# Side-chain preferences of a minibinder against a Bacteroidota B5 domain-containing protein

A lone arginine stood on a strand of the target site, between small hydrophobic side chains and a run of acidic residues. The site belonged to a B5 domain-containing protein from Bacteroidota, and the sequence used may represent one domain of it.

Target sequence: MVEVFKTNVNRREHAHMFLTQMHRIYADYKANFDLEDCDRILRVECISGTVNPSTVINLLKKSGFEGEVLTDDVIIPKYRPDQCQHLSSPFAI

Starting minibinder, 81 residues: GFERIVQRYRERPPVPGVEILYAKAKPFGDFVYIRMHFRWRGKEMFTFFFVPLKLFESSEENLRQLIIEAMEYARDKLARQ

Predicted structure:
Amino acid sequence: MVEVFKTNVNRREHAHMFLTQMHRIYADYKANFDLEDCDRILRVECISGTVNPSTVINLLKKSGFEGEVLTDDVIIPKYRPDQCQHLSSPFAI
Amino acid sequence: GFERIVQRYRERPPVPGVEILYAKAKPFGDFVYIRMHFRWRGKEMFTFFFVPLKLFESSEENLRQLIIEAMEYARDKLARQ
């Protein structure tokens, strides 16, 4: 499962420090920042289950930053019927 | 690729009246994260979606269809506002 956050993290040094801290605490979380995005996007995946958004937001706050779940509309892609593959969507249901 | 499709659809929108203001694609795990910013009749919105990495790299037709679907979604959503 993947969750996407808007943040106020704008320095690469701070992003690396946060990702290191998060991985230490939540070893099964994978994440990256997109600091070039106007919303300083943070993407978080939990390989073994779901991402708890409150956990990530609270860790951002403890680190001196702000974050919230990205409120963009999410589109679930439709694939061509003759090229149907097994569903691999991070939002699968 | 993705950038060429977006440039083409900015010049000749396949969904009339829908303008692509912003589009970005970033790999993340086994997926590509795509975020797009649309305008239709003065109203704007952002969307995002994920595409399996293998599909993104190997099927330009599916990628074109996904972008068209996103543009149609944006028009329909903004028409309801």
């Amino acid at each position: 499962m993947v969750e996407v956050f808007k943040t106020n993290v704008n320095r690469r040094e701070h992003a690396h420090m946060f990702l290191t801290q998060m991985h230490r605490i939540y070893a099964d979380y994978k994440a990256n920042f997109d600091l070039e995005d106007c919303d300083r996007i943070l993407r978080v995946e939990c390989i073994s289950g779901t991402v708890n958004p409150s956990t990530v937001i609270n860790l951002l706050k403890k680190s001196g930053f702000e974050g919230e779940v990205l409120t963009d509309d999410v589109i679930i892609p439709k694939y061509r019927p003759d090229q149907c593959q097994h569903l691999s969507s991070p939002f699968a249901i | 690729g993705f950038e060429r499709i977006v440039q083409r659809y900015r010049e000749r929108p396949p969904v009339p009246g829908v303008e692509i203001l912003y589009a970005k694609a970033k790999p993340f795990g086994d997926f590509v994260y795509i975020r797009m910013h649309f305008r239709w009749r003065g109203k704007e919105m952002f969307t995002f979606f994920f595409v399996p990495l293998k599909l993104f790299e190997s099927s330009e037709e599916n990628l074109r269809q996904l972008i068209i679907e996103a543009m149609e979604y944006a028009r329909d959503k903004l028409a309801r506002q």

All structures were predicted, and all changes in binding were computed from them rather than measured. Each trial was compared with the template, the best design up to that point. Mutations always refer to the binder.

## 1. Phe28Gln

Phe28, on the binder's first strand, lay against target Val2, Ala31, Asn32, Arg43, Val44 and Glu45. With glutamine in its place the design ranked worse, and the template was kept. The complex could not be modelled reliably, so the new contacts were unknown. A flexible amide probably covered this broad patch less well than a ring.

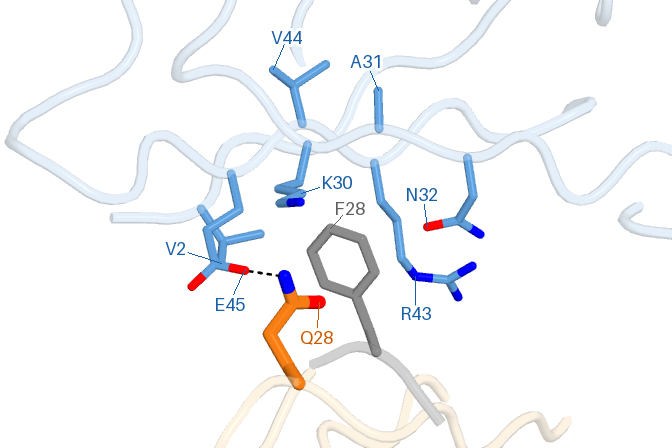
Phe28Gln, with the old side chain in gray, the new one in orange and target residues, including Val2, Asn32 and Arg43, in blue. Only one of the repeated predictions is pictured each time, with dashes for its possible hydrogen bonds; a bond that most other predictions lack is treated as absent in the text.

## 2. Phe31Arg and Phe46Arg

Phe31, on the second strand, touched target Ser88 and Pro90. Phe46, on the third, rested on target Asp72 and shared a backbone hydrogen bond with Asp73. The double mutant ranked far better and became the template.

Arg31 formed a salt bridge with target Glu45, and Arg46 formed one with Asp39 while retaining the earlier contacts. Binder Phe28 also reached target Lys30. Matching the nearby acidic groups plausibly explained the gain, although neither mutation was tested alone.

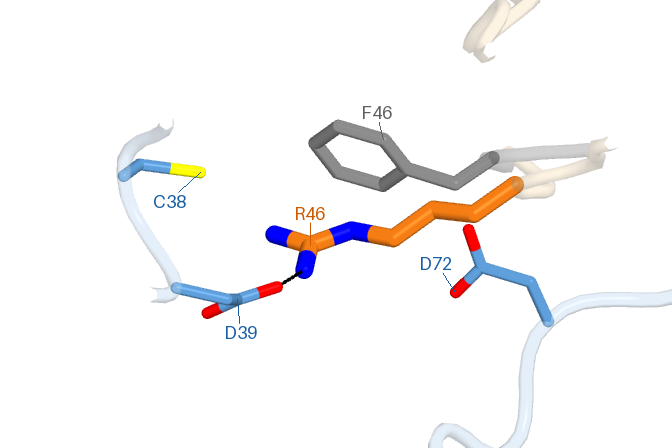
Phe46Arg beside target Cys38, Asp39 and Asp72.

## 3. Phe48Tyr

On the third strand, Phe48 sat among target Val4, Leu70, Asp72 and Val74, its backbone hydrogen-bonded to Asp73 and Ile75. Tyrosine was superior by the score and was carried forward. The contacts stayed the same and so did not explain the gain. A hydroxyl may have suited the polar rim of this hydrophobic patch.

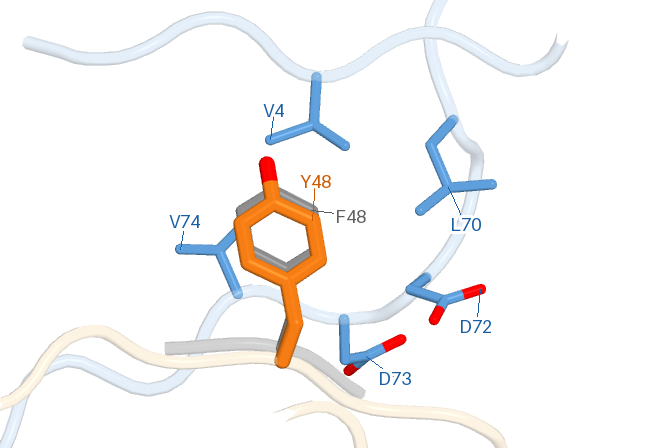
Phe48Tyr among target Val4, Leu70, Asp72, Asp73 and Val74.

## 4. Tyr48Arg

Arginine next replaced the tyrosine covering target Val4, Leu70, Asp72 and Val74. The mutation was computed to be strongly unfavorable, and Tyr48 stayed. The backbone pairing survived, but position 48 lost target Leu70 and binder Phe50 lost Val4. New contacts with target Cys38 and Pro81 did not compensate. Despite the neighboring aspartates, the patch appeared to prefer a ring to a charge.

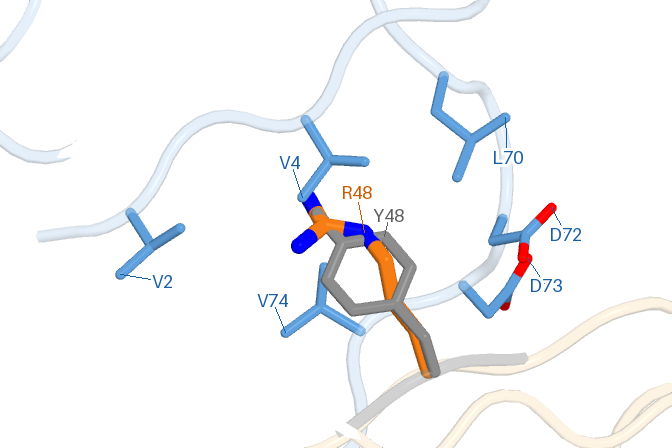
Tyr48Arg with target Val2, Val4, Leu70, Asp72, Asp73 and Val74.

## 5. Lys24Arg

Lys24, on the first strand, formed a salt bridge with target Asp34. The arginine variant ranked about the same, leaving the template unchanged. Arg24 bridged to target Asp34 and Glu36 and touched Asp37. Elsewhere, contacts with target Cys38 and Tyr79 appeared while binder Phe50 lost Val4, so gains and losses may have balanced.

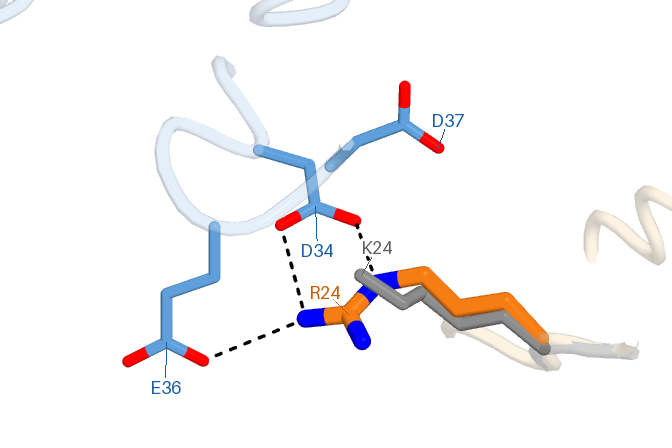
Lys24Arg near target Asp34, Glu36 and Asp37.

## 6. Arg35Phe

From the second strand, Arg35 made salt bridges with target Asp37, Asp39 and Asp72 and leaned on Leu70. Phenylalanine ranked far lower and was discarded. No dependable binding arrangement emerged. A neutral ring presumably left the clustered carboxylates without their countercharge.

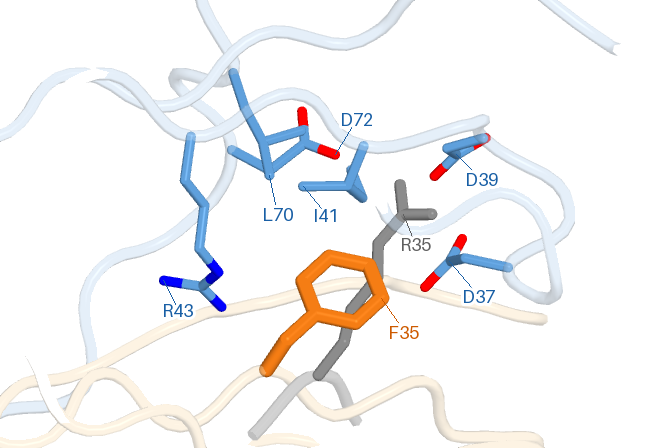
Arg35Phe with target residues including Asp37, Asp39, Leu70 and Asp72.

## 7. Lys26Met and Leu55Ala

Lys26, on the first strand, lay against target Asp34, whereas Leu55, in the second helix, had no consistent target contact. Together the mutations were far inferior by the score, and neither was kept.

Met26 touched target Asp34 and Arg43, and Ala55 found no regular partner. Binder Lys24 gained a salt bridge with target Glu36, but binder Tyr22, Arg35 and Tyr48 lost their respective contacts with Asp37, Leu70 and Asp72. This trial alone could not apportion the loss.

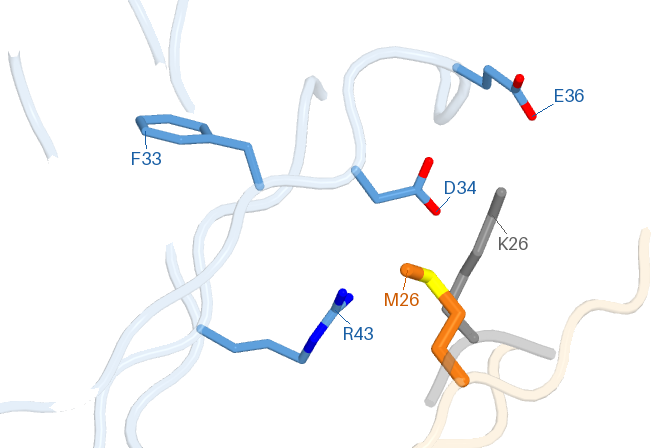
Lys26Met beside target Phe33, Asp34, Glu36 and Arg43.

## 8. Lys26Met

The lysine next to target Asp34 was replaced again, now with binder Leu55 intact. This variant also ranked far worse and was set aside. Met26 again met target Asp34 and Arg43, and the same contacts of binder Tyr22, Arg35 and Tyr48 disappeared. Lys26Met therefore sufficed for a large loss. The positive charge probably mattered near this acidic stretch even without a salt bridge of its own.

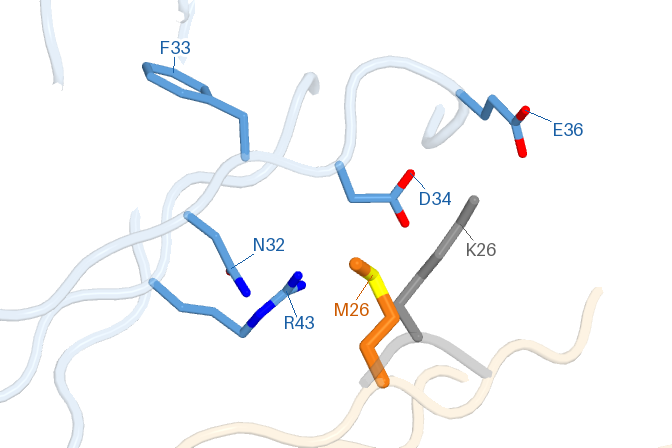
Lys26Met with target Asn32, Phe33, Asp34, Glu36 and Arg43.

## 9. Tyr33Phe

Binder Tyr33, on the second strand, contacted target Val4 and Arg43. Removing its hydroxyl was computed to be favorable, giving a new template. The ring kept both partners and added target Ile41. Binder Phe49 gained target Pro77, while Phe50 lost Val4. A purely nonpolar ring likely fitted better beside valine and isoleucine, which offer a hydroxyl no side-chain partner.

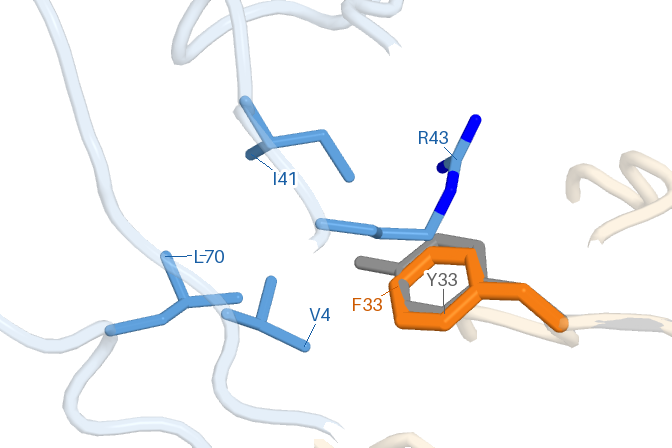
Tyr33Phe among target Val4, Ile41, Arg43 and Leu70.

## 10. Tyr22Asp

Tyr22, on the first strand, was hydrogen-bonded to target Asp37. Aspartate left the ranking essentially unchanged and was not adopted. Asp22 made no lasting contact, and binder Arg46 lost its salt bridge with target Asp39 and its packing against Asp72. Compensation may have come from binder Lys24, which paired with target Asp37, and from added contacts with Asp73 and Tyr79.

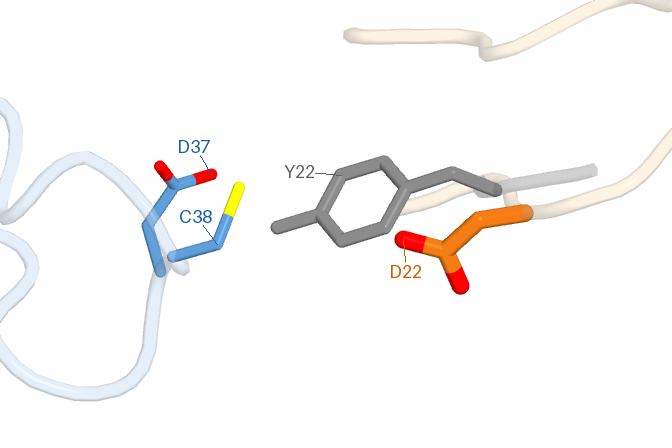
Tyr22Asp near target Asp37 and Cys38.

## 11. Lys24Arg

In the template carrying Phe33, Lys24 was hydrogen-bonded to the backbone of target Glu36. Here arginine ranked higher and was retained. It formed salt bridges with target Asp34 and Glu36 and lay along Asp37. Binder Tyr22 gained a hydrogen bond to the backbone of target Cys38, and binder Asn62 gained one to Tyr79.

The broad guanidinium group seemed suited to spanning adjacent carboxylates. However, the same bridges had brought no benefit in trial 5. Their value apparently depended on the background, perhaps because the lysine replaced this time lacked a salt bridge.

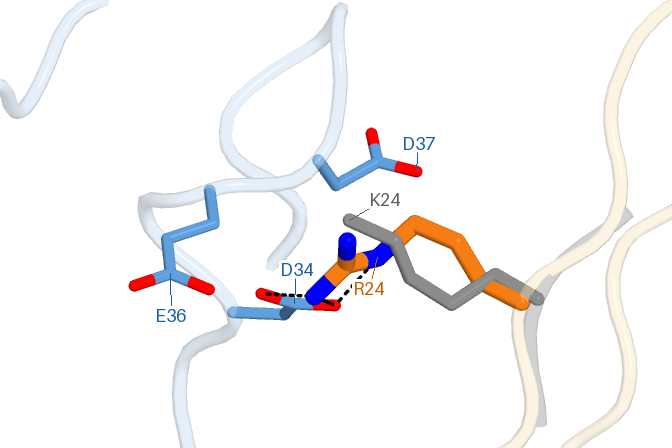
Lys24Arg alongside target Asp34, Glu36 and Asp37.

## 12. Pro52Leu and Tyr73Phe

Pro52, on the third strand, had no persistent target partner. Binder Tyr73, in the third helix, touched target Asp73 and Ile75 and was hydrogen-bonded to the aspartate. The pair ranked about level with the template, which was kept. Leu52 remained unengaged, and Phe73 preserved the packing without the hydrogen bond, while binder Lys77 added packing against target Asp73. The hydroxyl thus seemed dispensable, at least in this combination.

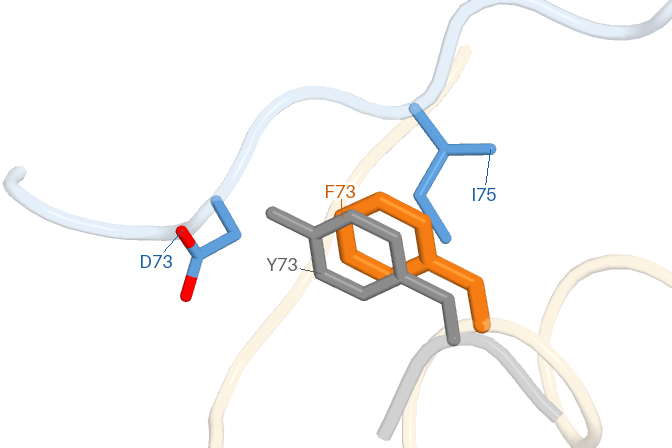
Tyr73Phe beside target Asp73 and Ile75.

## 13. Arg35Glu

This mutation reversed the charge of the residue that engaged target Asp37, Asp39, Asp72 and Leu70. By the score the variant was far inferior, so Arg35 remained. The binder's placement was too uncertain to assign contacts. Lost salt bridges and repulsion from the aspartates were the likely causes.

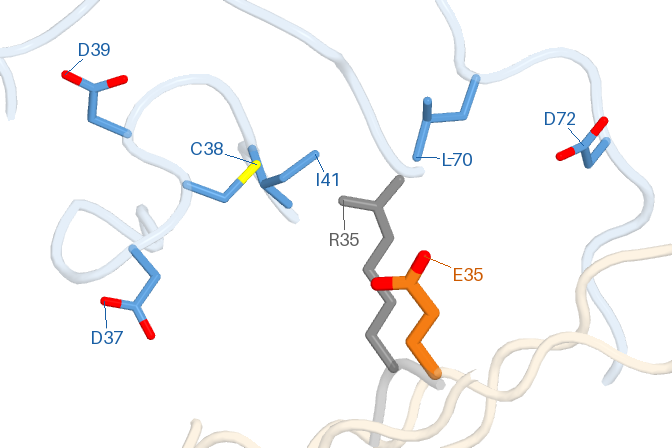
Arg35Glu with target residues including Asp37, Asp39, Leu70 and Asp72.

## 14. Leu66Val

Leu66, in the third helix, rested against target Pro77 and Tyr79. Valine was computed to be roughly neutral and was not carried forward. It reached the same residues, suggesting that a smaller hydrophobic side chain was enough for this loop.

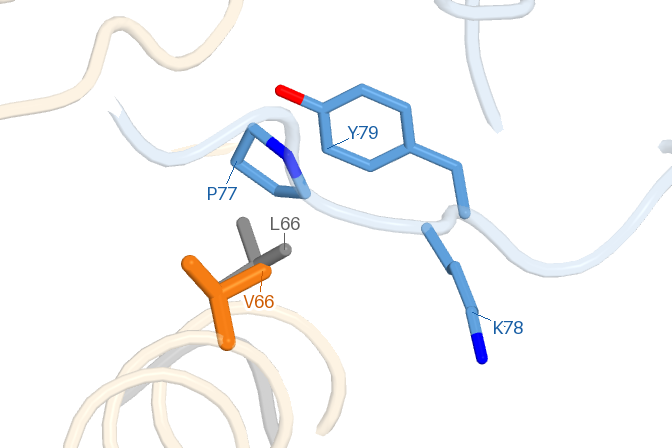
Leu66Val near target Pro77, Lys78 and Tyr79.

## 15. Arg35His and His37Phe

Arg35 paired with target Asp37, Asp39 and Asp72 and touched Leu70, while its strand neighbor, binder His37, only grazed target Cys38 and Asp72. The double mutant ranked lower, and the template stood.

The binder shifted on the target. His35 was hydrogen-bonded to target Asp37 and touched Asp39 and Leu70, and Phe37 met Cys38. Binder Lys43 and Glu44 picked up target Ile76 and Ile75, respectively, but binder Met45 lost Asp73 and Arg46 lost Asp39 and Asp72. A shorter, mostly neutral histidine probably could not replace the arginine's salt bridges, though the effect of Phe37 was not separated.

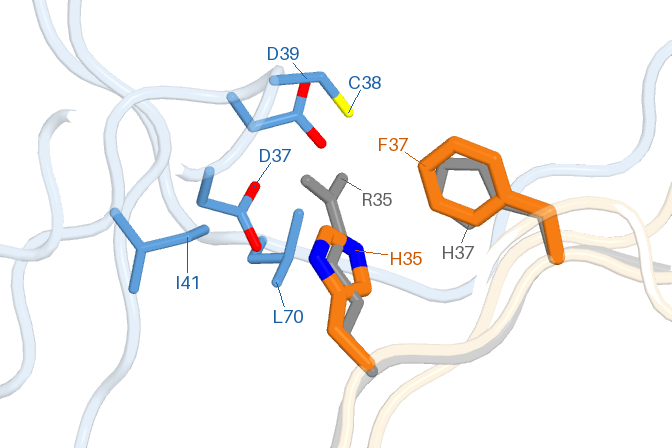
Arg35His and His37Phe, with the old binder superposed on the new pose, near target Asp37, Cys38, Asp39, Ile41 and Leu70.

## 16. Arg35Val and Leu66Met

Valine replaced the arginine facing target Asp37, Asp39, Asp72 and Leu70, and methionine replaced the leucine on target Pro77 and Tyr79. The design ranked far worse and was dropped. Prediction gave no trustworthy structure for the complex. Arg35Val was the more probable cause, since every other variant lacking Arg35 had also ranked lower, but Leu66Met was not tested alone.

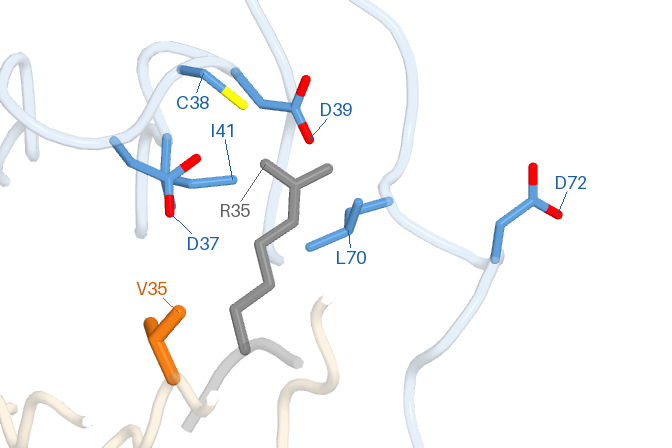
Arg35Val with target residues including Asp37, Asp39, Ile41 and Asp72.

## 17. Glu69His

Glu69, in the third helix, contacted target Pro77 and Lys78 and was hydrogen-bonded to the Lys78 backbone. Histidine made no appreciable difference to the ranking, and glutamate was kept. His69 merely brushed target Ile75, and binder Asn62 lost its hydrogen bond to Tyr79. These polar loop contacts apparently contributed little.

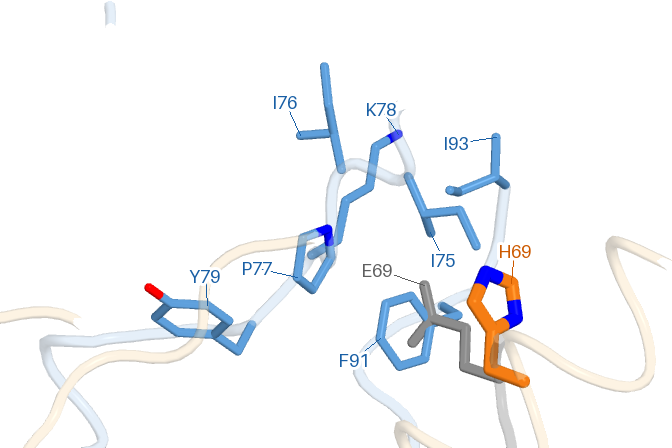
Glu69His with target residues including Ile75, Pro77, Lys78 and Tyr79.

## 18. Arg31Asn

Arg31 formed a salt bridge with target Glu45 but also lay near the like charge of Lys30. The asparagine variant ranked about equal to the template and did not replace it. Asn31 had no stable contact with the target. Attraction and repulsion may have nearly cancelled for Arg31, which hinted, without proving, that Phe46Arg or the removal of Phe31 mattered more in trial 2.

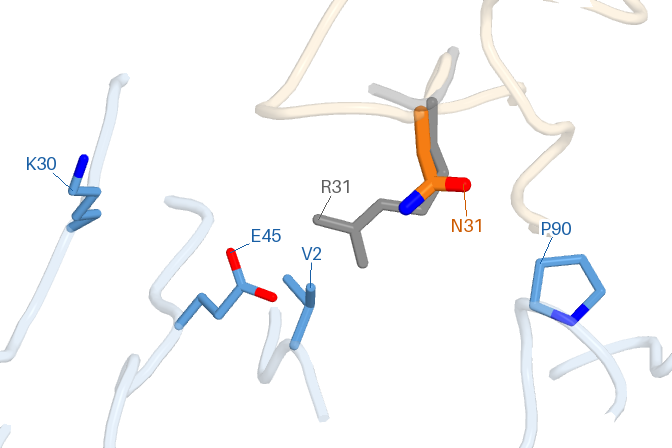
Arg31Asn near target Val2, Lys30, Glu45 and Pro90.

## Highest-ranked design

The best design was the template established in trial 11, carrying Lys24Arg, Phe31Arg, Tyr33Phe, Phe46Arg and Phe48Tyr. It ranked far better than the starting design, and its interface was predicted with confidence.

Final sequence: GFERIVQRYRERPPVPGVEILYARAKPFGDRVFIRMHFRWRGKEMRTYFFVPLKLFESSEENLRQLIIEAMEYARDKLARQ

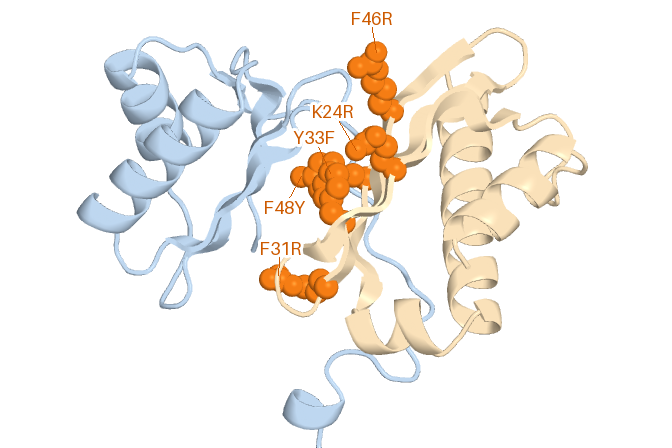
The whole final complex, with the target in pale blue, the binder in pale orange and side chains differing from the start as orange spheres.

## What the predictions favored

The predictions favored positive charge opposite the target's acidic residues. Binder Arg35, facing Asp37, Asp39 and Asp72, was the clearest case, and Lys26 beside Asp34 also mattered. Arginine at position 24 helped in one of two backgrounds, and Arg46 arrived as part of a strongly favorable pair.

Rings were preferred over the neighboring, less acidic surface: phenylalanine at binder position 28 against target Val2, Ala31 and Arg43, phenylalanine at 33 against Val4 and Ile41, and tyrosine at 48 against Val4, Leu70 and Val74. The best design also kept the backbone pairing of its third strand with target Asp73 and Ile75. Binder positions 22, 52, 66, 69 and 73 tolerated at least one substitution each, and Arg31 could give way to asparagine.

For predicted binding, the changes to avoid were a neutral or acidic residue at position 35, methionine in place of Lys26, and exchange of the rings at 28 and 48 for flexible polar or charged side chains.